The target is the polymerase beta nucleotidyltransferase domain-containing protein from unclassified Candidatus Omnitrophota.

Target sequence: MTNPYLVSTNHQKILNFFVLHPGASFFEREIARKSGLSPSSAHHVLVRLYRSGVINRKQNGRMYFYSIDKRNPYLKEFKVLANMLLIEPLVEKLKGLSHKIILFGSWADGSDNEDSDIDLFIVSSEKEKTLSVVNKFSYSAKLYNRKVQPIINAPEELLKKGKEERVFREQIEKGKVLWEREINDDIL

Starting minibinder sequence: EITIYYFMRLPEGERAVVKVILSSKQAREILKIRRELQKAIREVEKELEKIGKGMPIEEKLEYTKKELLKRVDIEGELTVTYVPR

The two are predicted to dock like this:
């Protein structure tokens, strides 16, 4: 749990587990263990989430498997939040080196799976230092061993963009701005 | 011109970064090219796990560069560099 103010209830902890393991189904005991909940607490939460239609349940023998439908628009947005919170420690390390950090690609729209990389667009004049920080987080346990794939541009490189690069810029604009340096207005 | 970095694992716990500088023409298709590079990098990782144990690091890097350029049409530059732990 990377932000206890945004993911704090047992319901949120279980949903956070599911959205960060897309496409998987789990027995109740597995969910309890991996969410850090007692079996009775996990049971109550899973039954309530199932009855409310938030998660699916499938019977396999004498036990139930639980899963989410990634197409649920509310869970997809919660998944995007969970994704952003997971990478927050990396963003914190990059803030001092960058002018802007954008999450894009499948992690930004919630369509990511276990094989998806974490796509970042980073505006920075400190390319080598930025890459060094990203390297420490890529494949780390903190990121569930996911690869981080940065695109790093200096601010002056953005000003040189022609019409062909406009398509790339528009695709990045659909991403999530995780950090943007406050503009210092010293033109008083 | 757009610079993209891809991290990859090499056998025996080593790591590399693949740096790609895309031409202005290819920036239009950057998401497609990124997907193709991602797929190619995974394939090369798997191949190196099979044949790369004991291979000198310089040979692993050159093998990677050669195989990536076969699989993805890069009009700009592609380099592969060892990443110290």
């Amino acid at each position: 749990m990377t932000n206890p103010y945004l993911v704090s209830t047992n319901h949120q902890k279980i949903l956070n587990f599911f959205v960060l393991h897309p496409g998987a189904s789990f027995f109740e005991r597995e969910i309890a263990r991996k969410s850090g909940l007692s079996p009775s607490s996990a049971h109550h939460v899973l039954v309530r989430l199932y009855r409310s239609g938030v998660i699916n349940r499938k019977q396999n023998g004498r036990m139930y498997f639980y899963s989410i439908d990634k197409r649920n628009p509310y869970l997809k947005e919660f998944k995007v939040l969970a994704n952003m919170l997971l990478i927050e420690p990396l963003v914190e390390k990059l803030k001092g080196l960058s002018h802007k950090i954008i999450l894009f690609g499948s992690w930004a729209d919630g369509s990511d799976n276990e094989d998806s990389d974490i796509d970042l667009f980073i505006v920075s004049s400190e390319k080598e230092k930025t890459l060094s920080v990203v390297n420490k987080f890529s494949y780390s346990a903190k990121l569930y061993n996911r690869k981080v794939q940065p695109i790093i541009n200096a601010p002056e490189e953005l000003l040189k963009k022609g019409k062909e690069e406009r398509v790339f810029r528009e695709q990045i604009e659909k991403g999530k701005v995780l950090w943007e340096r406050e503009i210092n207005d010293d033109i008083l | 011109e757009i610079t993209i970095y891809y991290f990859m694992r090499l056998p025996e716990g080593e790591r590399a970064v693949v740096k790609v500088i895309l031409s202005s023409k290819q920036a239009r298709e950057i998401l497609k090219i990124r997907r193709e590079l991602q797929k190619a990098i995974r394939e090369v990782e798997k191949e190196l796990e099979k044949i790369g144990k004991g291979m000198p690091i310089e040979e692993k890097l050159e093998y990677t560069k050669k195989e990536l350029l076969k699989r993805v049409d890069i009009e700009g530059e592609l380099t592969v560099t060892y990443v110290p732990r």

All structures and outcomes described here come from computation, not from experiment.

## Step 1: Gln38Val

Gln38, in the binder's first helix, lies against target Asp117 and forms a hydrogen bond with it. For the Gln38Val variant, predicted affinity stays about level with that of the starting design, which remains the incumbent, the best design so far.

The valine side chain cannot form hydrogen bonds and hardly reaches Asp117. Elsewhere, binder Thr3 gains a hydrogen bond to target Lys127. Either the glutamine contact is worth little or its loss is offset.

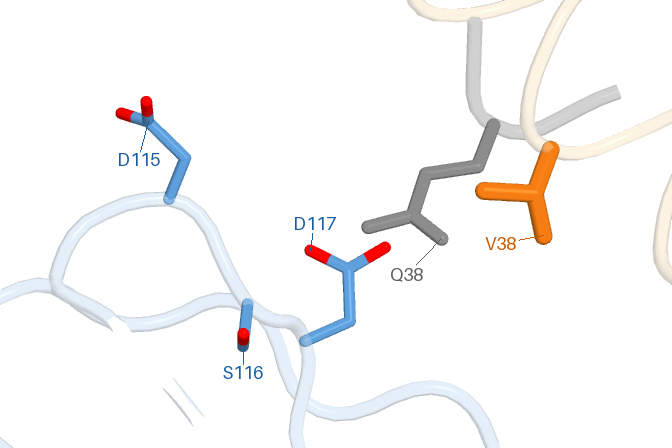
Gln38Val near target Asp115, Ser116 and Asp117, with the old side chain in gray, the new one in orange and target residues in blue. In every panel, a dashed line is a polar contact in that particular model; a bond that most other predictions lack is treated as absent in the text.

## Step 2: Glu1Asp and Arg9Lys

The backbone of binder Glu1 hydrogen-bonds to target Glu165, while Arg9, in the binder's first strand, rests on target Tyr139. There is reason to expect that Glu1Asp and Arg9Lys together make binding neither stronger nor weaker, and the incumbent stands.

Asp1 only grazes target Asn153, Glu157 and Lys160, and Lys9 still meets Tyr139. Both substitutions conserve charge, and lysine, like arginine, offers an aliphatic stem to the ring, which may explain the tolerance.

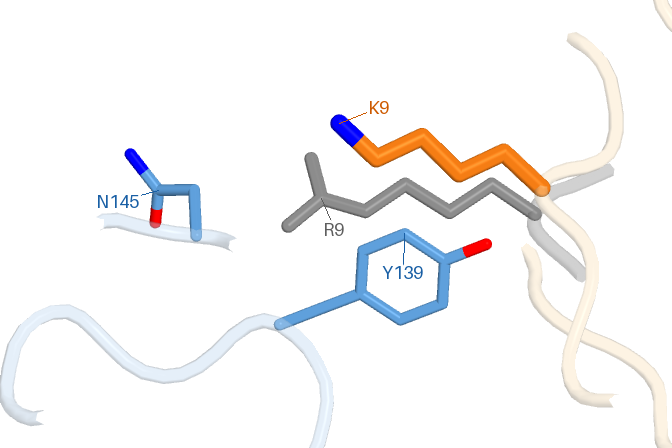
Arg9Lys beside target Tyr139 and Asn145.

## Step 3: Arg28His and Ile30Met

Arg28His alters a binder loop residue that touches target Val167, and Ile30Met a helix residue that touches target Phe168. In the model, the variant associates about as readily as the incumbent, so neither substitution is kept.

His28 lies against target Glu164, while Met30 keeps Phe168 and also reaches target Ile151. The contacts seem to be redistributed without net benefit, although opposing effects could be hidden within the pair.

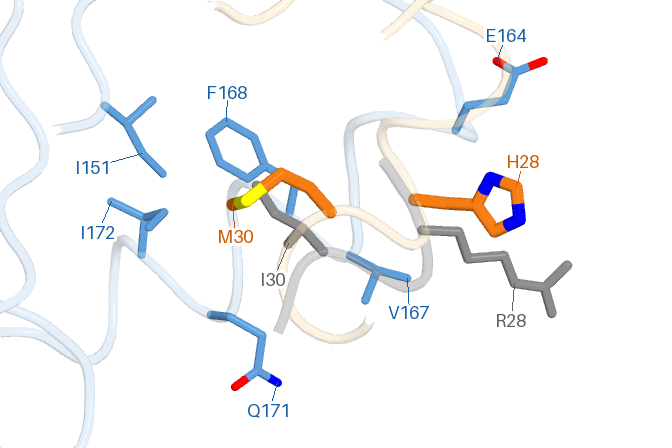
Arg28His and Ile30Met among target Ile151, Glu164, Val167 and Phe168.

## Step 4: Phe7Asn

Phe7, in the binder's first strand, contacts target Leu131, Val134, Asn135, Ser138 and Pro150, and its backbone hydrogen-bonds to target Tyr139 and Gln149. Introducing Phe7Asn brings a predicted improvement in binding, and the variant becomes the incumbent.

Asn7 preserves those backbone bonds, sits against Ser138 and Tyr139, and adds hydrogen bonds to target Asn135 and the backbone of target Val148. The site probably rewards an amide because it presents polar groups that a phenyl ring can cover but cannot satisfy.

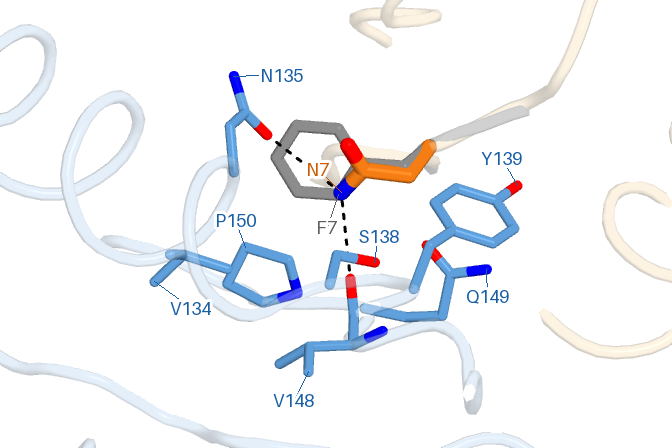
Phe7Asn among target Asn135, Ser138, Tyr139, Val148 and Gln149.

## Step 5: Ile4Met

Ile4, on the same binder strand, leans on target Ile151. Carrying Ile4Met, the design is predicted to be a stronger binder than the incumbent and takes its place.

Met4 has the same partner. Elsewhere, the backbone of binder Arg28 gains a hydrogen bond to target Glu164, while binder Arg42 loses its links to target Asp115 and Asp117. A flexible, unbranched side chain may fit Ile151 better, but the contacts alone do not explain the gain.

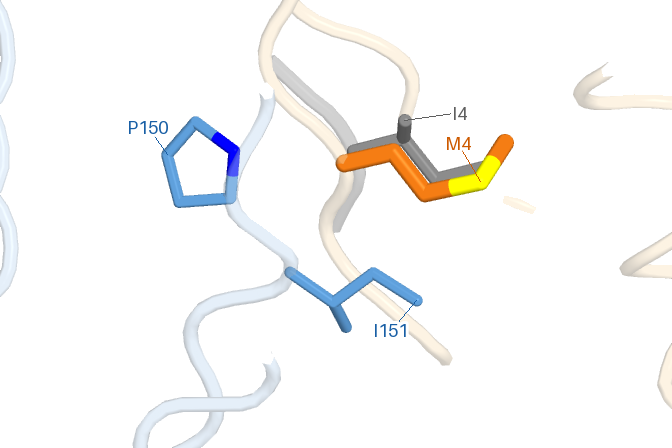
Ile4Met beside target Pro150 and Ile151.

## Step 6: Ile30Leu

In the incumbent, which now carries Asn7 and Met4, Ile30 still rests on target Phe168. For the Ile30Leu variant, computed affinity stays roughly level, and isoleucine is retained.

Leu30 touches target Ile151 as well as Phe168, and binder Arg42 recovers its bonds to target Asp115 and Asp117. As with methionine in step 3, reaching a further hydrophobic neighbor from this position brings no evident advantage.

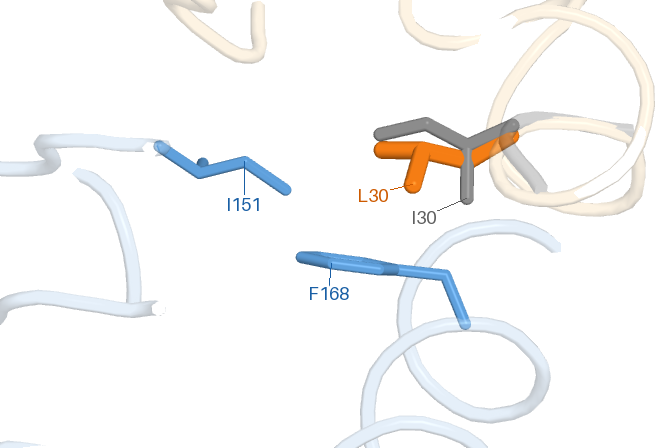
Ile30Leu beside target Ile151 and Phe168.

## Step 7: Ile30Val

Ile30Val shortens the binder side chain facing target Phe168 by one carbon while preserving its branching. The substitution is expected to make binding neither stronger nor weaker, and it is not carried forward.

Val30 still contacts Phe168, and the other contacts are unchanged. The terminal methyl group of isoleucine therefore appears dispensable.

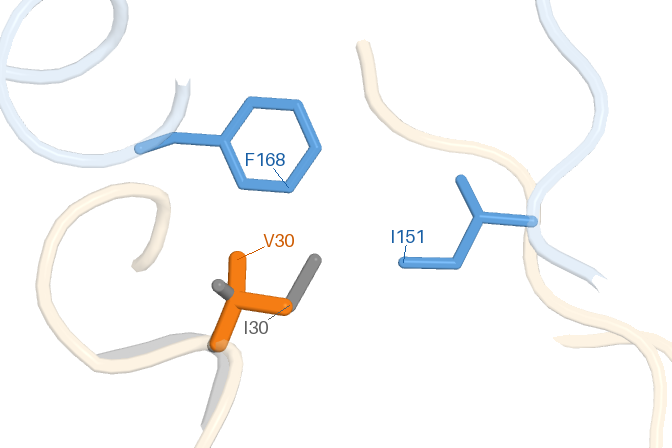
Ile30Val beside target Ile151 and Phe168.

## Step 8: Arg15Tyr

Arg15, in the binder's second strand, lies against target Tyr139 and hydrogen-bonds to the backbone of target Asn135. The Arg15Tyr variant is modelled as associating about as readily as the incumbent, which stays in place.

Tyr15 keeps the Tyr139 contact but not the hydrogen bond. Elsewhere, bonds to target Lys127, Glu164 and Glu165 disappear as others form to target Asp115 and Asp117. These exchanges may roughly balance.

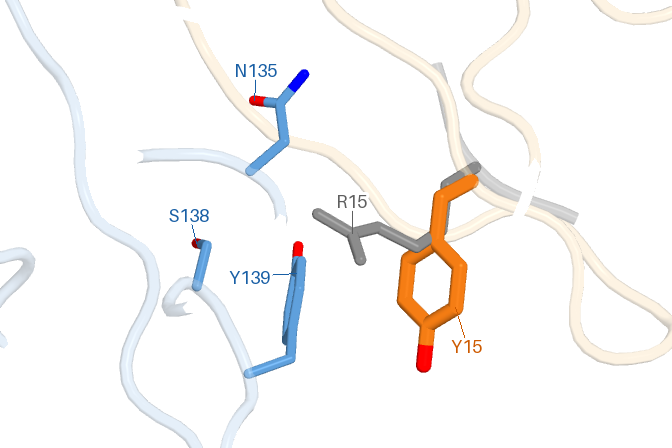
Arg15Tyr near target Asn135, Ser138 and Tyr139.

## Step 9: Tyr6Asn

Tyr6, in the binder's first strand, sits against target Gln149. Introducing Tyr6Asn produces no appreciable shift in predicted binding, and the incumbent keeps its tyrosine.

The smaller Asn6 still reaches Gln149, and binder Arg34 now settles against that residue too. An aromatic ring seems unnecessary for covering this part of the target.

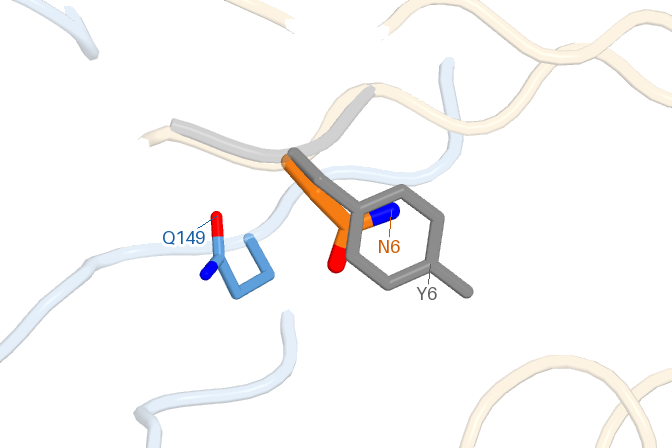
Tyr6Asn beside target Gln149.

## Step 10: Asn7Asp and Leu31Trp

The side chain of binder Asn7 hydrogen-bonds to target Asn135 and the backbone of target Val148, while Leu31, in the binder helix, contacts target Phe104 and Gln171. Carrying Asn7Asp and Leu31Trp, the design is predicted to bind more weakly than the incumbent and is set aside.

Asp7 trades the asparagine's partners for target Ser138. Trp31 extends to target Phe168 and Ile172, and binder Arg28 loses its bonds to target Glu164. A carboxylate cannot donate a hydrogen bond as an amide does, and the large indole may displace the nearby loop. Either substitution could be responsible.

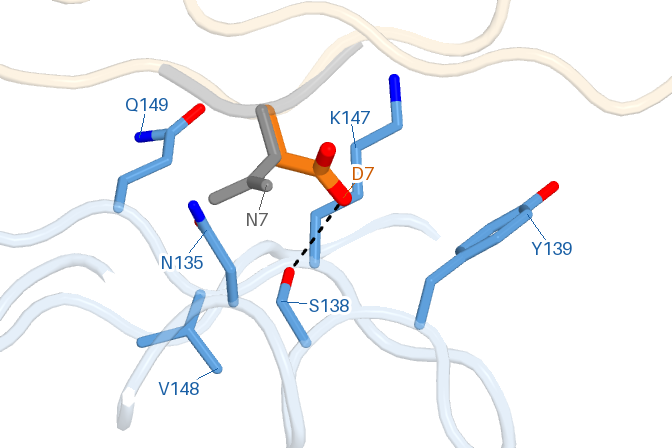
Asn7Asp among target Asn135, Ser138, Tyr139, Val148 and Gln149.

## Step 11: Ile30Lys

Ile30Lys puts a charged side chain where the binder's isoleucine meets target Phe168. For this variant, predicted affinity falls relative to the incumbent, and the substitution is dropped.

Lys30 keeps the Phe168 contact and forms a salt bridge with target Glu165. However, binder Arg28 loses its backbone bond to target Glu164 and its contact with target Val167. The new ion pair probably fails to repay the cost of disturbing that loop and partly burying a charge.

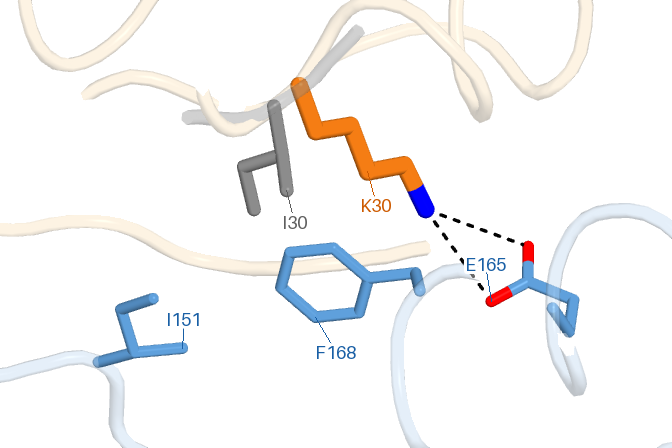
Ile30Lys near target Ile151, Glu165 and Phe168.

## Step 12: Ile30Ala

Ile30Ala cuts the same binder side chain, still resting on target Phe168, back to a methyl group. There is reason to expect that this makes binding stronger, and the variant becomes the incumbent.

Ala30 continues to touch Phe168, which binder Leu31 now reaches as well, and binder Arg28 forms a backbone-to-backbone hydrogen bond with target Glu164. Alanine may let the helix and loop settle closer, and it also favors helical structure. Valine, which makes no clear difference, is presumably still too bulky or too poor a helix former.

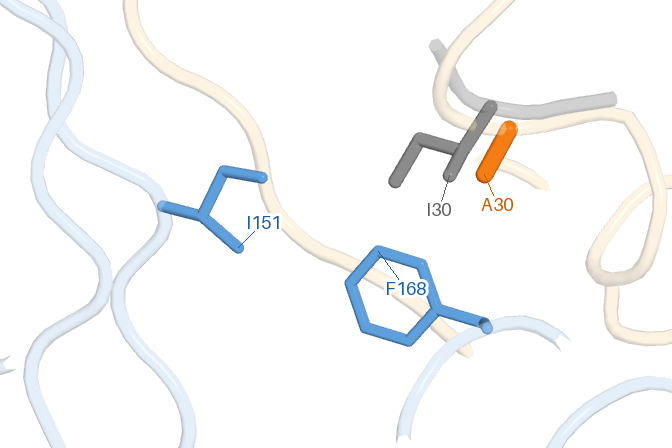
Ile30Ala beside target Ile151 and Phe168.

## Step 13: Gln38Asn

In the new incumbent, Gln38 hydrogen-bonds to target Asp119. The Gln38Asn variant is computed to associate about as readily as the incumbent and is not adopted.

The shorter amide bonds to target Gln149 instead. The binder also gains hydrogen bonds to target Asn153 and Ser138, but loses the backbone pairing with target Glu164. Position 38 seems able to exchange one polar partner for another at little cost.

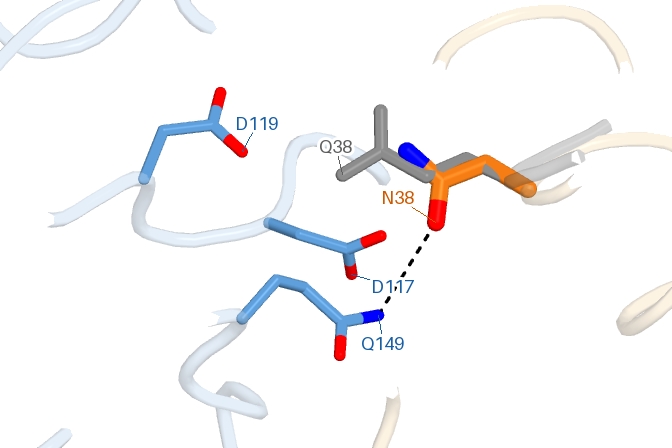
Gln38Asn near target Asp117, Asp119 and Gln149.

## Step 14: Tyr6Leu and Arg34His

Binder Tyr6 now only brushes target Gln149. Arg34, in the binder helix, contacts target Phe104, Gln149 and Ile151, bonds to the Gln149 backbone and forms a salt bridge with target Asp119. Introducing Tyr6Leu and Arg34His improves predicted binding, and both pass into the incumbent.

Leu6 restores packing against Gln149. His34 touches Asp119 without the salt bridge and retains the arginine's other contacts, while the backbones of binder Glu1 and Thr3 gain hydrogen bonds to target Asn153. More compact side chains may help the strand seat itself, though neither substitution can be credited alone.

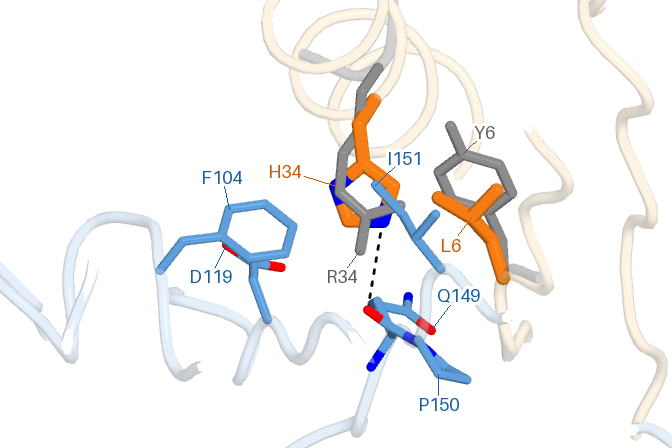
Tyr6Leu and Arg34His among target Phe104, Asp119, Gln149 and Ile151.

## Step 15: Tyr5Val and Gln38Asn

Binder Tyr5 covers target Leu131, Pro150 and Ile152 and pairs with the Pro150 backbone. Binder Gln38 touches target Asp117 and Gln149 and bonds to target Asp119. Carrying Tyr5Val and Gln38Asn, the design is expected to be a weaker binder than the incumbent, and neither is kept.

Val5 preserves the backbone pairing but packs only against Leu131, Asn38 bonds to Gln149, and the bonds to target Asn153 vanish. Since Gln38Asn alone is neutral in step 13, albeit in an earlier incumbent, loss of the tyrosine's broad surface is the likelier cause.

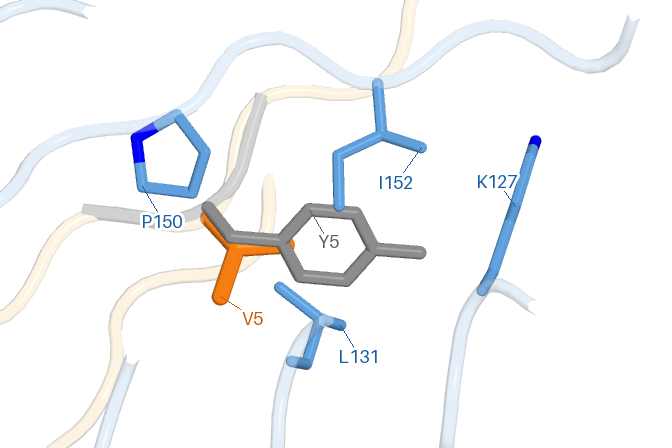
Tyr5Val near target Lys127, Leu131, Pro150 and Ile152.

## Step 16: Arg9Ser

Binder Arg9 lies along target Tyr139 and hydrogen-bonds to the backbone of target Asn145. For the Arg9Ser variant, modelled affinity stays about level, leaving the incumbent unchanged.

Ser9 bonds to Tyr139 through both its side chain and its backbone, while binder Asn7 and Met8 each lose a contact with that residue. The new hydrogen bonds plausibly compensate for what is given up.

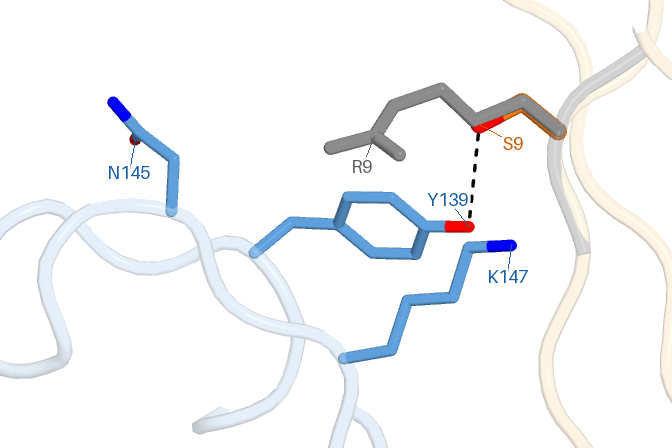
Arg9Ser near target Tyr139, Asn145 and Lys147.

## Step 17: Arg15Tyr

Arg15Tyr returns in a background where binder Arg15 only rests on target Tyr139. The substitution is again expected to leave binding neither stronger nor weaker, and arginine stays.

Tyr15 takes over the Tyr139 contact, and binder Thr3 regains a hydrogen bond to target Lys127. The agreement between the two backgrounds suggests that this packing needs no positive charge.

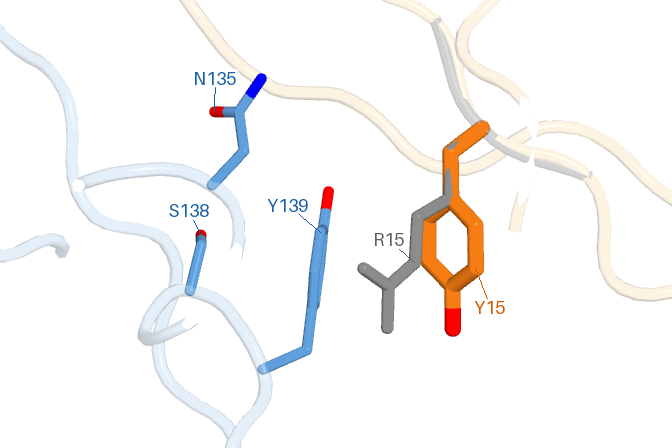
Arg15Tyr beside target Asn135, Ser138 and Tyr139.

## What the predictions favor

The best design overall is the incumbent from step 14, carrying Ile4Met, Tyr6Leu, Phe7Asn, Ile30Ala and Arg34His. It is predicted to bind far better than the starting design, and its interface is modelled with confidence.

Final sequence: EITMYLNMRLPEGERAVVKVILSSKQAREALKIHRELQKAIREVEKELEKIGKGMPIEEKLEYTKKELLKRVDIEGELTVTYVPR

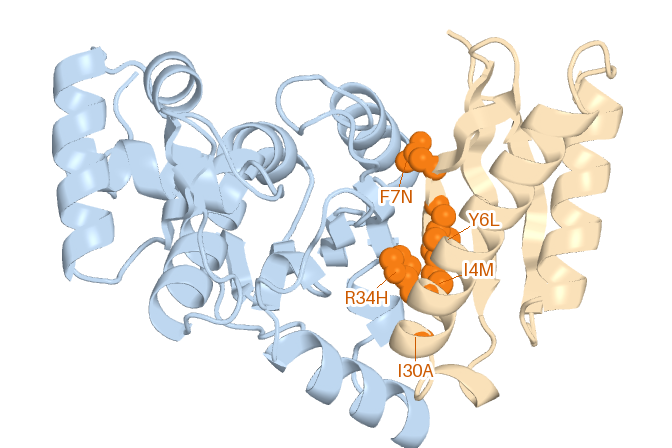
The whole final complex, with the target in pale blue, the binder in pale orange and side chains that differ from the start as orange spheres.

The predictions favor a binder strand that pairs through its backbone with target Pro150 and Ile152. Along that strand, they prefer methionine to isoleucine at position 4, against target Ile151, and probably a broad aromatic side chain at position 5, over target Leu131, Pro150 and Ile152. At position 7 they favor a neutral amide that can bond to target Asn135 and the Val148 backbone.

On the binder helix, they favor alanine at position 30, against target Phe168, with the neighboring Leu31 spanning target Phe104, Phe168, Gln171 and Ile172. Histidine at 34 and leucine at 6 are favored as a pair around target Gln149. Binder positions 9, 15 and 38 tolerate varied side chains.

The changes to avoid, by the same predictions, are lysine at binder position 30, aspartate at 7 combined with tryptophan at 31, and probably a small side chain at 5. On this surface, close fit and well-matched hydrogen bonds appear to count for more than added bulk or an extra salt bridge.